Point mutations in an antibody against RecX

The target is RecX from Oscillospiraceae, a regulatory protein best known for modulating the recombinase RecA; the sequence used here may be only one domain of it. The binder is an antibody Fv, a heavy and a light variable domain. Residues are numbered sequentially along each chain, not by an antibody scheme.

Target, RecX: MKLTLSQGEPVCMNADIISRYGLKGGMTVPESAWAEIVHADVFRRARERAMYLLDYRGYSYAELVKKLMDNYDEDICFEVADKLAELGFLNDRRYAEALAVRLCETKLLGAYRALPYMREKGIPMRLIKEALEPYEETASERAAELVRKKYMKYYDPEDRAMMQKLKNALARQGYSFSEIKQAIELLGEEPDL
Starting design, heavy and light chains: VH: QVQLQQPGAELVKPGASVKLSCKASGYFFILYFMHWVKQRPGRGLEWIGRIEPGDGDTAYNEKFKSKATLQVDKPSSTAYMQLSSLTSEDSAVYYCARDGKKPPDSLAYWGQGTTLTVSS VL: QAVVTQESALTTSPGETVTLTCRSSTGAVGDNRYINWVQEKPDHLFTGLIGGISDRFPGVPARFSGSLIGDKAALTITGGQTEDEAIYFCALEENGVWVFGGGTKLTVL

Every structure and every verdict on binding below comes from a computer model, not from a laboratory experiment. The site is mostly helical. One part is a greasy patch around target A62, V65, K66, M69 and F78. Another runs through L115, P116 and R119 to a loop at G122 to P124, then on to M125, R126 and K129. In the starting design, heavy F28 sits in the greasy patch, heavy D55 pairs with R126, and heavy P104 lies against L115, R119 and M125. Each design below is compared with the baseline, meaning the best design so far.

The first design carries heavy F28→S/Y32→N/F33→G, all in CDR-H1. It is far less likely to bind, by the model, so the baseline stays. F28 had rested against A62, V65, K66 and M69, and F33 against M125, while Y32 only grazed R119. The model gives no trustworthy placement for the new loop. Losing two aromatic rings from a greasy surface probably hurts, but the three mutations cannot be separated.

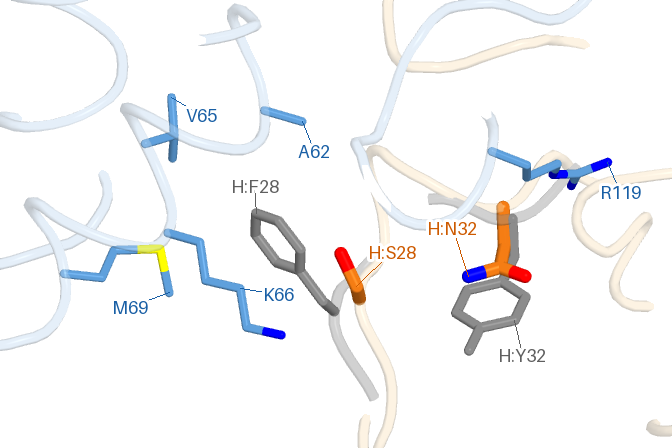
Heavy F28→S and Y32→N near target A62, V65, K66, M69 and R119, with the old side chains gray, the new ones orange and the target's residues blue. Dashes in these pictures mark polar contacts in a single prediction; some don't hold up in repeat predictions, and the text doesn't count them.

The next design has a single mutation, heavy F28→W. It is predicted to diminish binding severely, and the baseline is unchanged. Phenylalanine contacts A62, V65, K66 and M69; with tryptophan, the model finds no placement it can trust. Since nothing else changes, the loss belongs to this mutation. The larger indole is perhaps too big for the space.

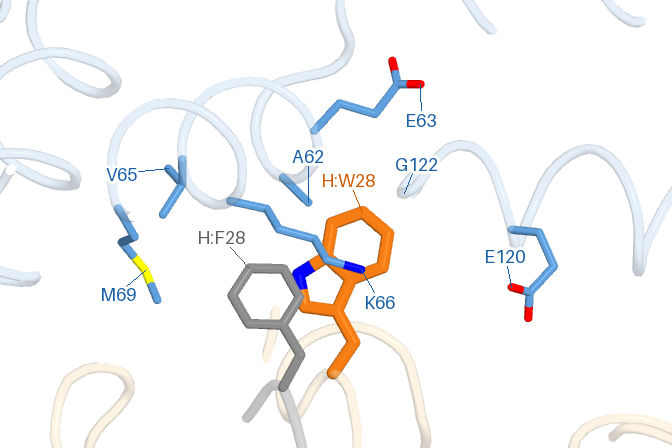
Heavy F28→W near target residues including A62, V65, K66 and M69.

Now take heavy K102→G/heavy D105→F/light N32→S/light G96→D, which touches CDR-H3, CDR-L1 and CDR-L3. This design is expected to be a stronger binder and becomes the new baseline. Heavy F105 now lies against M125, where D105 had only brushed R119, and light D96 forms a salt bridge with K129. Light Y34 also gains Y112, while heavy I30, K74 and K101 each give up a contact. A plausible reason is that a ring suits M125 and an acid suits K129, though the four mutations arrive together.

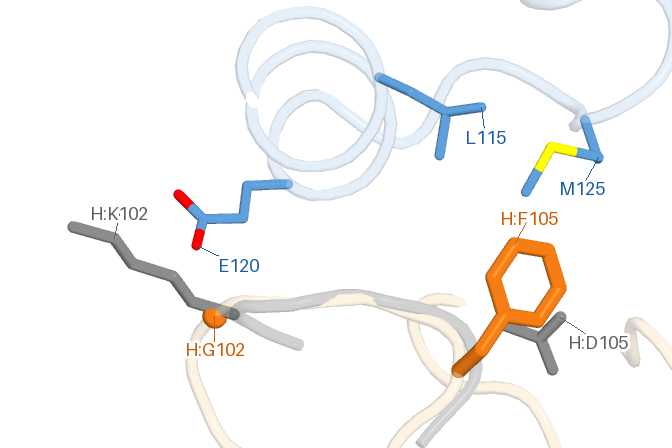
Heavy D105→F and K102→G near target L115, E120 and M125.

The next design combines heavy F28→S/light G30→F/light D31→E. By the model it binds about as well as the baseline, which is kept. S28 leaves the greasy patch and hydrogen-bonds to E74. Light F30 reaches N168, A171 and R172, while light E31 loses the hydrogen bonds D31 had made to Y112, F177 and S178. The whole pose shifts, and heavy L31 picks up K66 and F78. New contacts may offset the lost ones, so serine at 28 is not fatal in every setting.

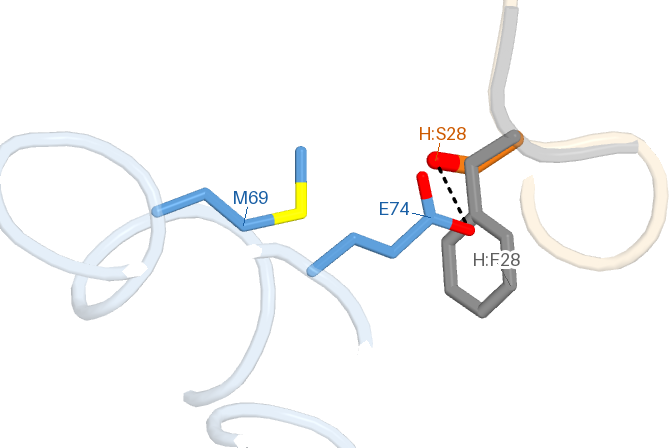
Heavy F28→S near target M69 and E74.

Position 28 changes again in heavy F28→D/heavy P103→W/light G30→S. The model predicts much weaker binding, and the baseline stands. F28 had its usual greasy neighbors, P103 merely skimmed P116, and light G30 shared a backbone hydrogen bond with F177. No reliable placement emerges for any of the replacements. A charged aspartate is likely a poor match for V65 and M69, but the other two mutations may contribute.

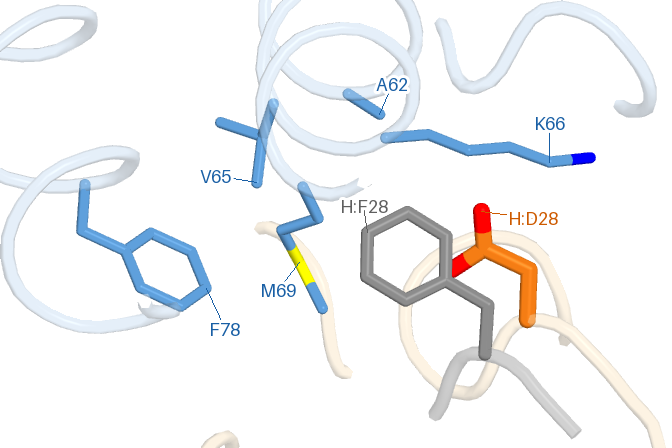
Heavy F28→D near target A62, V65, K66, M69 and F78.

Next comes heavy F33→T/heavy F105→L/light R33→L/light Y34→A. This design is predicted to weaken binding, and it is not carried forward. Heavy T33 loses M125 and only skims R119, whereas L105 keeps M125. Light L33 stays against Y112 but gives up a hydrogen bond to the backbone of Y175, and light A34 loses both Y112 and P116. Heavy E52 also lets go of P124 and M125, despite small gains elsewhere. Alanine is probably too short to replace the tyrosine.

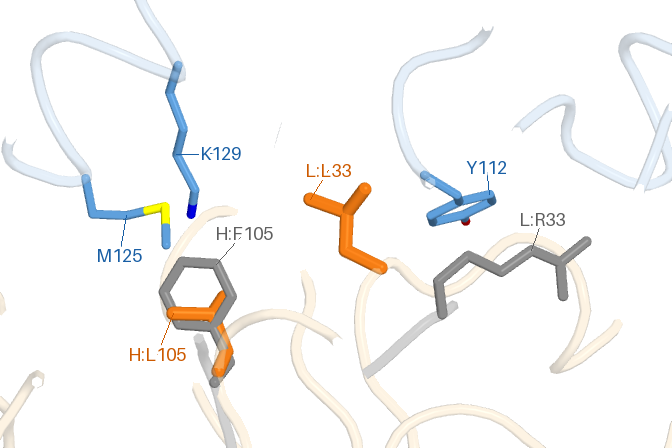
Light R33→L and heavy F105→L near target Y112, M125 and K129.

The following design is heavy Y32→W/heavy F33→W/heavy G102→D/light A28→K. It is less likely to bind than the baseline, by the model, so the baseline remains. Heavy W33 still meets M125 but leaves R119, and W32, D102 and light K28 find no steady partner. The backbone of heavy L31 loses its hydrogen bond to R119. Heavy E52, D55 and K74 gain contacts that do not make up the difference. The bulk of two indoles may disturb the loop.

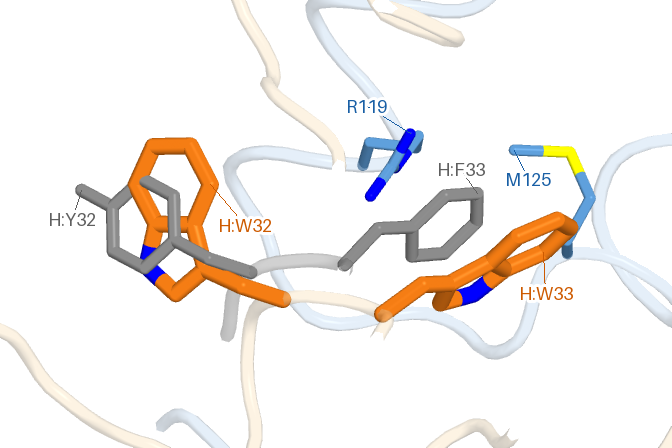
Heavy F33→W and Y32→W near target R119 and M125.

Consider heavy F28→M/heavy P104→I/light R33→M. Binding is predicted to weaken, and the baseline holds. M28 remains in the greasy patch, keeping A62, V65 and K66 but trading M69 for F78. Heavy I104 gives up L115, P116 and M125 and only brushes R119, while light M33 loses Y112 and Y175. Methionine is greasy enough for the patch, so the loss may lie more with the other two, though nothing here proves it.

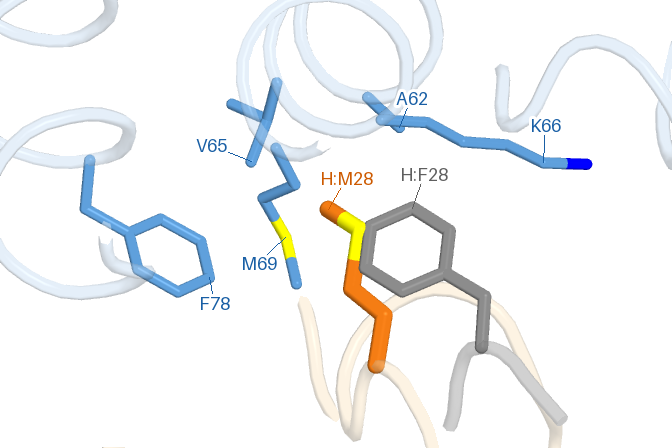
Heavy F28→M near target A62, V65, K66, M69 and F78.

The next design holds heavy E52→V/heavy F105→V/light D96→E. It is expected to be a much weaker binder and is dropped. E52, in CDR-H2, had touched P124 and hydrogen-bonded to the backbone of M125; V52 does neither. V105 leaves M125, and light E96 loses the salt bridge with K129 despite keeping the charge. Heavy D55 loses its salt bridge with R126 too. Valine's side chain cannot hydrogen-bond, which may explain part of the fall.

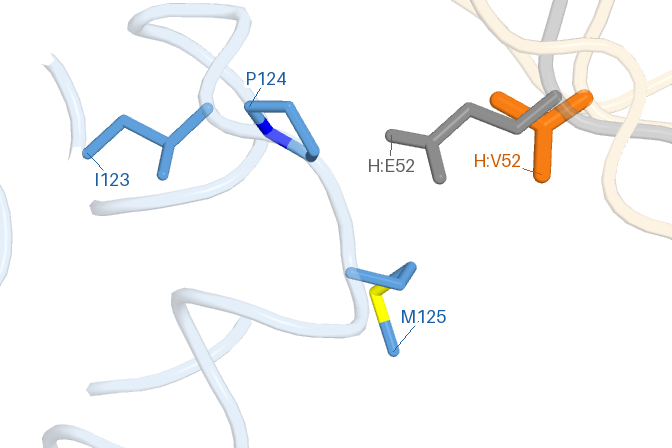
Heavy E52→V near target I123, P124 and M125.

Position 52 returns in heavy E52→I/light R33→W/light Y34→V. Predicted binding drops heavily, and the baseline is retained. The three original residues had contacted P124 and M125 from the heavy chain, and Y112, P116 and Y175 from the light. The model cannot place their replacements with any confidence. Isoleucine, like valine, has no polar group to offer the M125 backbone, but the light-chain mutations could matter as much.

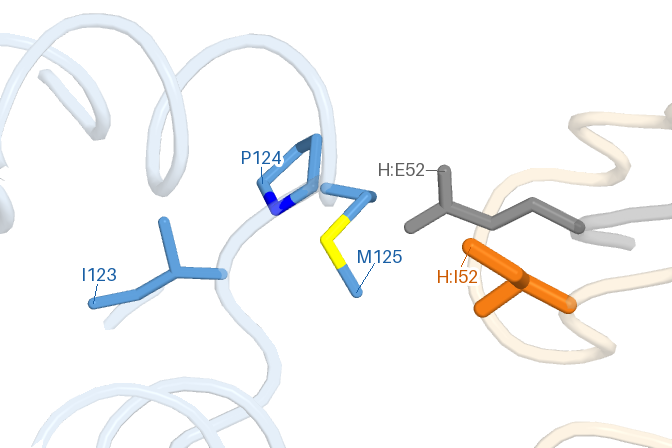
Heavy E52→I near target I123, P124 and M125.

A single mutation follows in CDR-H2, heavy G54→Q. It is predicted to strengthen binding and joins the baseline. G54 had no steady contact. Q54 lies lightly against Y61, A62, D92, G122 and P124, and heavy L31 gains K66. Because the mutation stands alone, the gain is its own. Glycine has no side chain, so a longer polar one can probably use space that was empty.

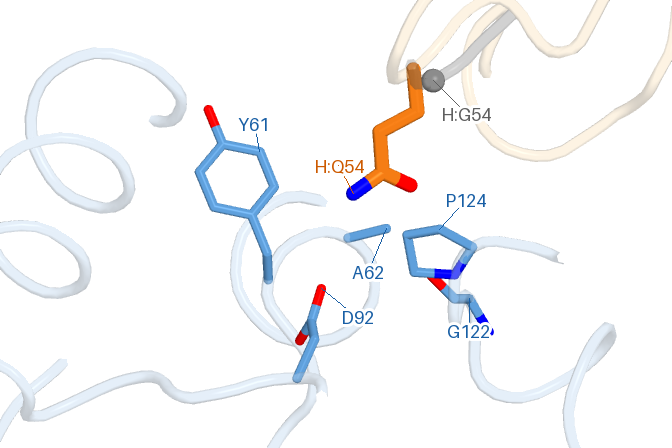
Heavy G54→Q near target Y61, A62, D92, G122 and P124.

Next is light E93→Y, alone, in CDR-L3. The model sees essentially no change in binding, and the baseline is kept. Neither residue holds a steady contact with the target. Heavy L31 loses K66 and light Y34 loses P116, yet the prediction hardly moves; the contacts do not say why.

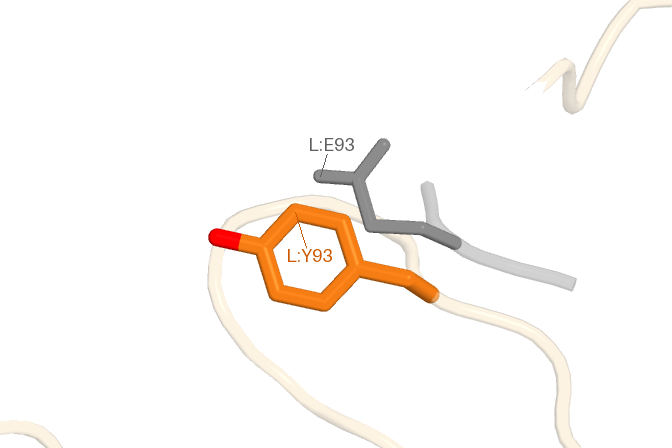
Light E93→Y, with no target residue close enough to be drawn.

The next design brings heavy F33→L/heavy E52→D/heavy D57→Y. By the model it is more likely to bind, and it becomes the baseline. L33 keeps R119 but gives up M125. D52 leaves P124 yet preserves the hydrogen bond to the M125 backbone. Y57, where D57 had no steady contact, now lies against M125, R126 and K129, and Q54 hydrogen-bonds to the backbone of G122. An aromatic ring probably suits this basic stretch better than an acid without a partner, although the three mutations are not tested apart.

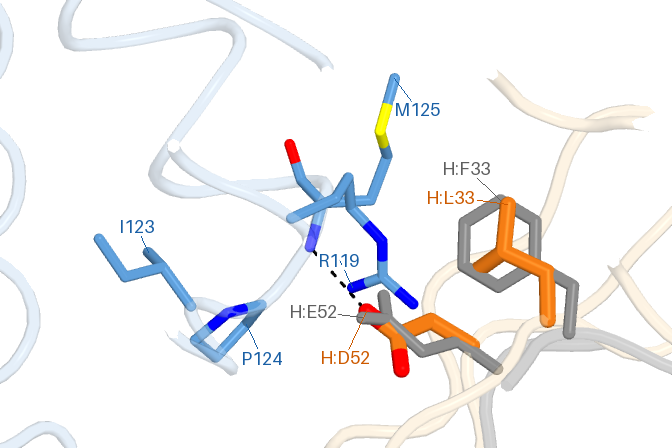
Heavy E52→D and F33→L near target R119, I123, P124 and M125.

Now heavy L33→F/heavy F105→L/light R33→E. This design is predicted to diminish binding, so the baseline stays. Heavy F33 recovers M125 alongside R119, and light E33 gains a firmer hold on Y112. But L105 has no steady contact, where F105 had reached L115, R119 and M125, and heavy L31 loses A62. The missing ring at 105 is a likely contributor, not a proven one.

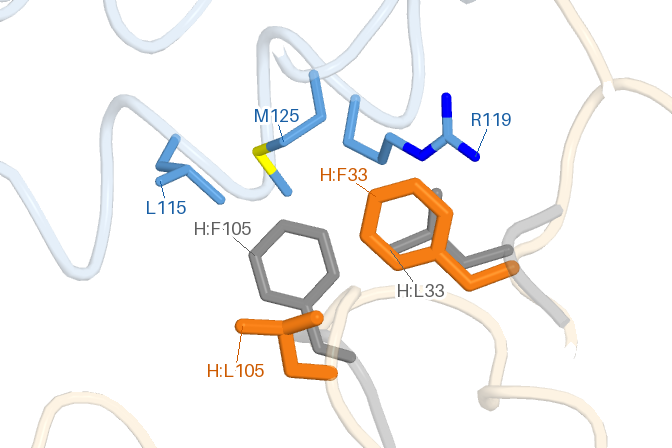
Heavy L33→F and F105→L near target L115, R119 and M125.

The next design is heavy L33→G/light S32→R/light R33→I. A large loss of binding is predicted, and nothing is carried forward. Heavy G33 only skims R119. Light R32 loses the hydrogen bond that the S32 backbone made to Y112, though I33 does settle against that residue. Heavy F28 and L31 also lose contacts in the greasy patch. Glycine may leave CDR-H1 too flexible, but the light-chain changes are not excluded.

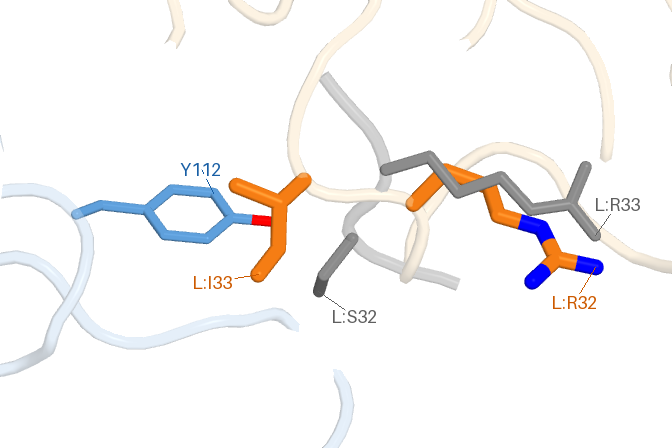
Light S32→R and R33→I near target Y112.

Light S54→T, in CDR-L2, comes alone. Predicted binding is about level with the baseline, which is kept. Neither serine nor threonine has a steady target contact, so so small a change probably has little to act on.

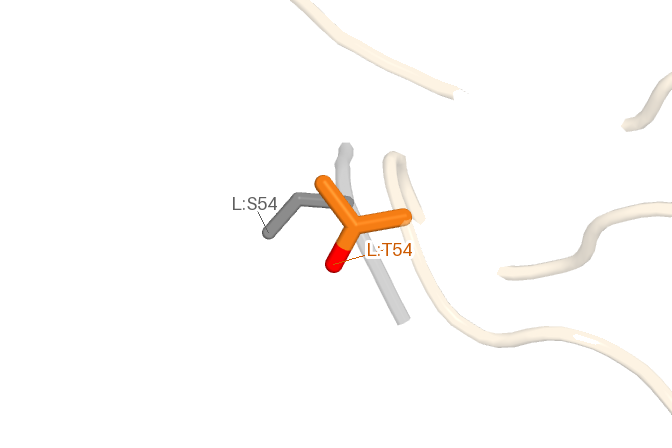
Light S54→T, with no target residue close enough to be drawn.

Last comes heavy F28→S/heavy L31→W/heavy D55→F/heavy F105→W. It is expected to bind far more weakly, and the baseline stands. The four originals had covered the greasy patch, R119, R126, L115 and M125, and the model places none of their replacements reliably. Replacing D55 removes the negative charge paired with R126, a probable cost, but the four effects cannot be divided.

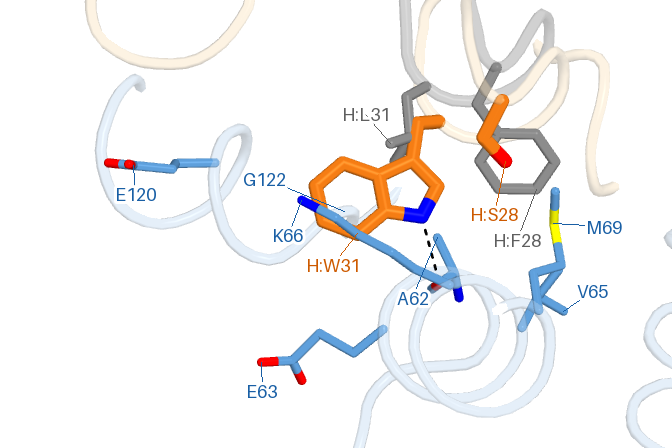
Heavy L31→W and F28→S near target residues including A62, V65, K66, M69 and G122.

The overall best is therefore the design that introduced heavy L33, D52 and Y57, on top of heavy Q54, G102 and F105 and light S32 and D96. It is predicted to bind far better than the starting design.

Final design, heavy and light chains: VH: QVQLQQPGAELVKPGASVKLSCKASGYFFILYLMHWVKQRPGRGLEWIGRIDPQDGYTAYNEKFKSKATLQVDKPSSTAYMQLSSLTSEDSAVYYCARDGKGPPFSLAYWGQGTTLTVSS VL: QAVVTQESALTTSPGETVTLTCRSSTGAVGDSRYINWVQEKPDHLFTGLIGGISDRFPGVPARFSGSLIGDKAALTITGGQTEDEAIYFCALEENDVWVFGGGTKLTVL

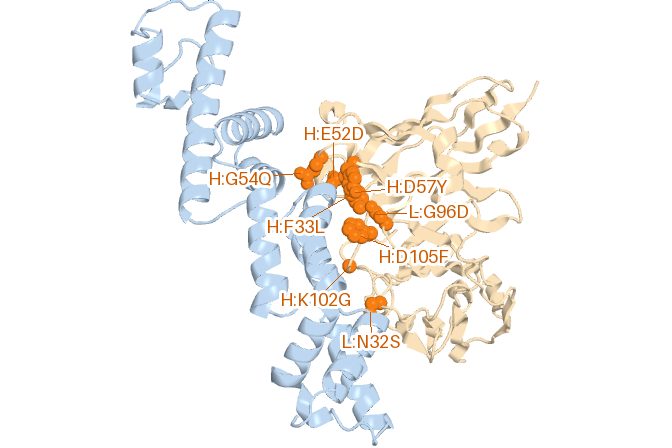
The whole final complex, with the target pale blue, the binder pale orange and the side chains that differ from the start shown as orange spheres.

What does this target want from a binder? The predictions favor phenylalanine at heavy 28, against V65, K66, M69 and F78. Tryptophan there is costly by itself; aspartate and methionine appear only in weaker designs, while serine once holds level in a shifted pose. At heavy 52 they favor a short acid that hydrogen-bonds to the M125 backbone, since valine and isoleucine both sit in much weaker combinations. Glutamine at heavy 54 is the one gain pinned to a single mutation.

Near the basic residues, keep heavy D55 for R126 and light D96 for K129; glutamate at 96 loses that salt bridge. Tyrosine at heavy 57 and phenylalanine at heavy 105 add aromatic contacts around M125. Leucine, valine and tryptophan at 105 all occur in weaker designs, always with other mutations. Heavy 33 works as leucine in the best design and as phenylalanine before it, while glycine, threonine and tryptophan appear only in losing company. Light Y34 is worth keeping against Y112, with the same caution. Avoid extra bulk in CDR-H1, and expect little from light 93 or light 54, which lie away from the target.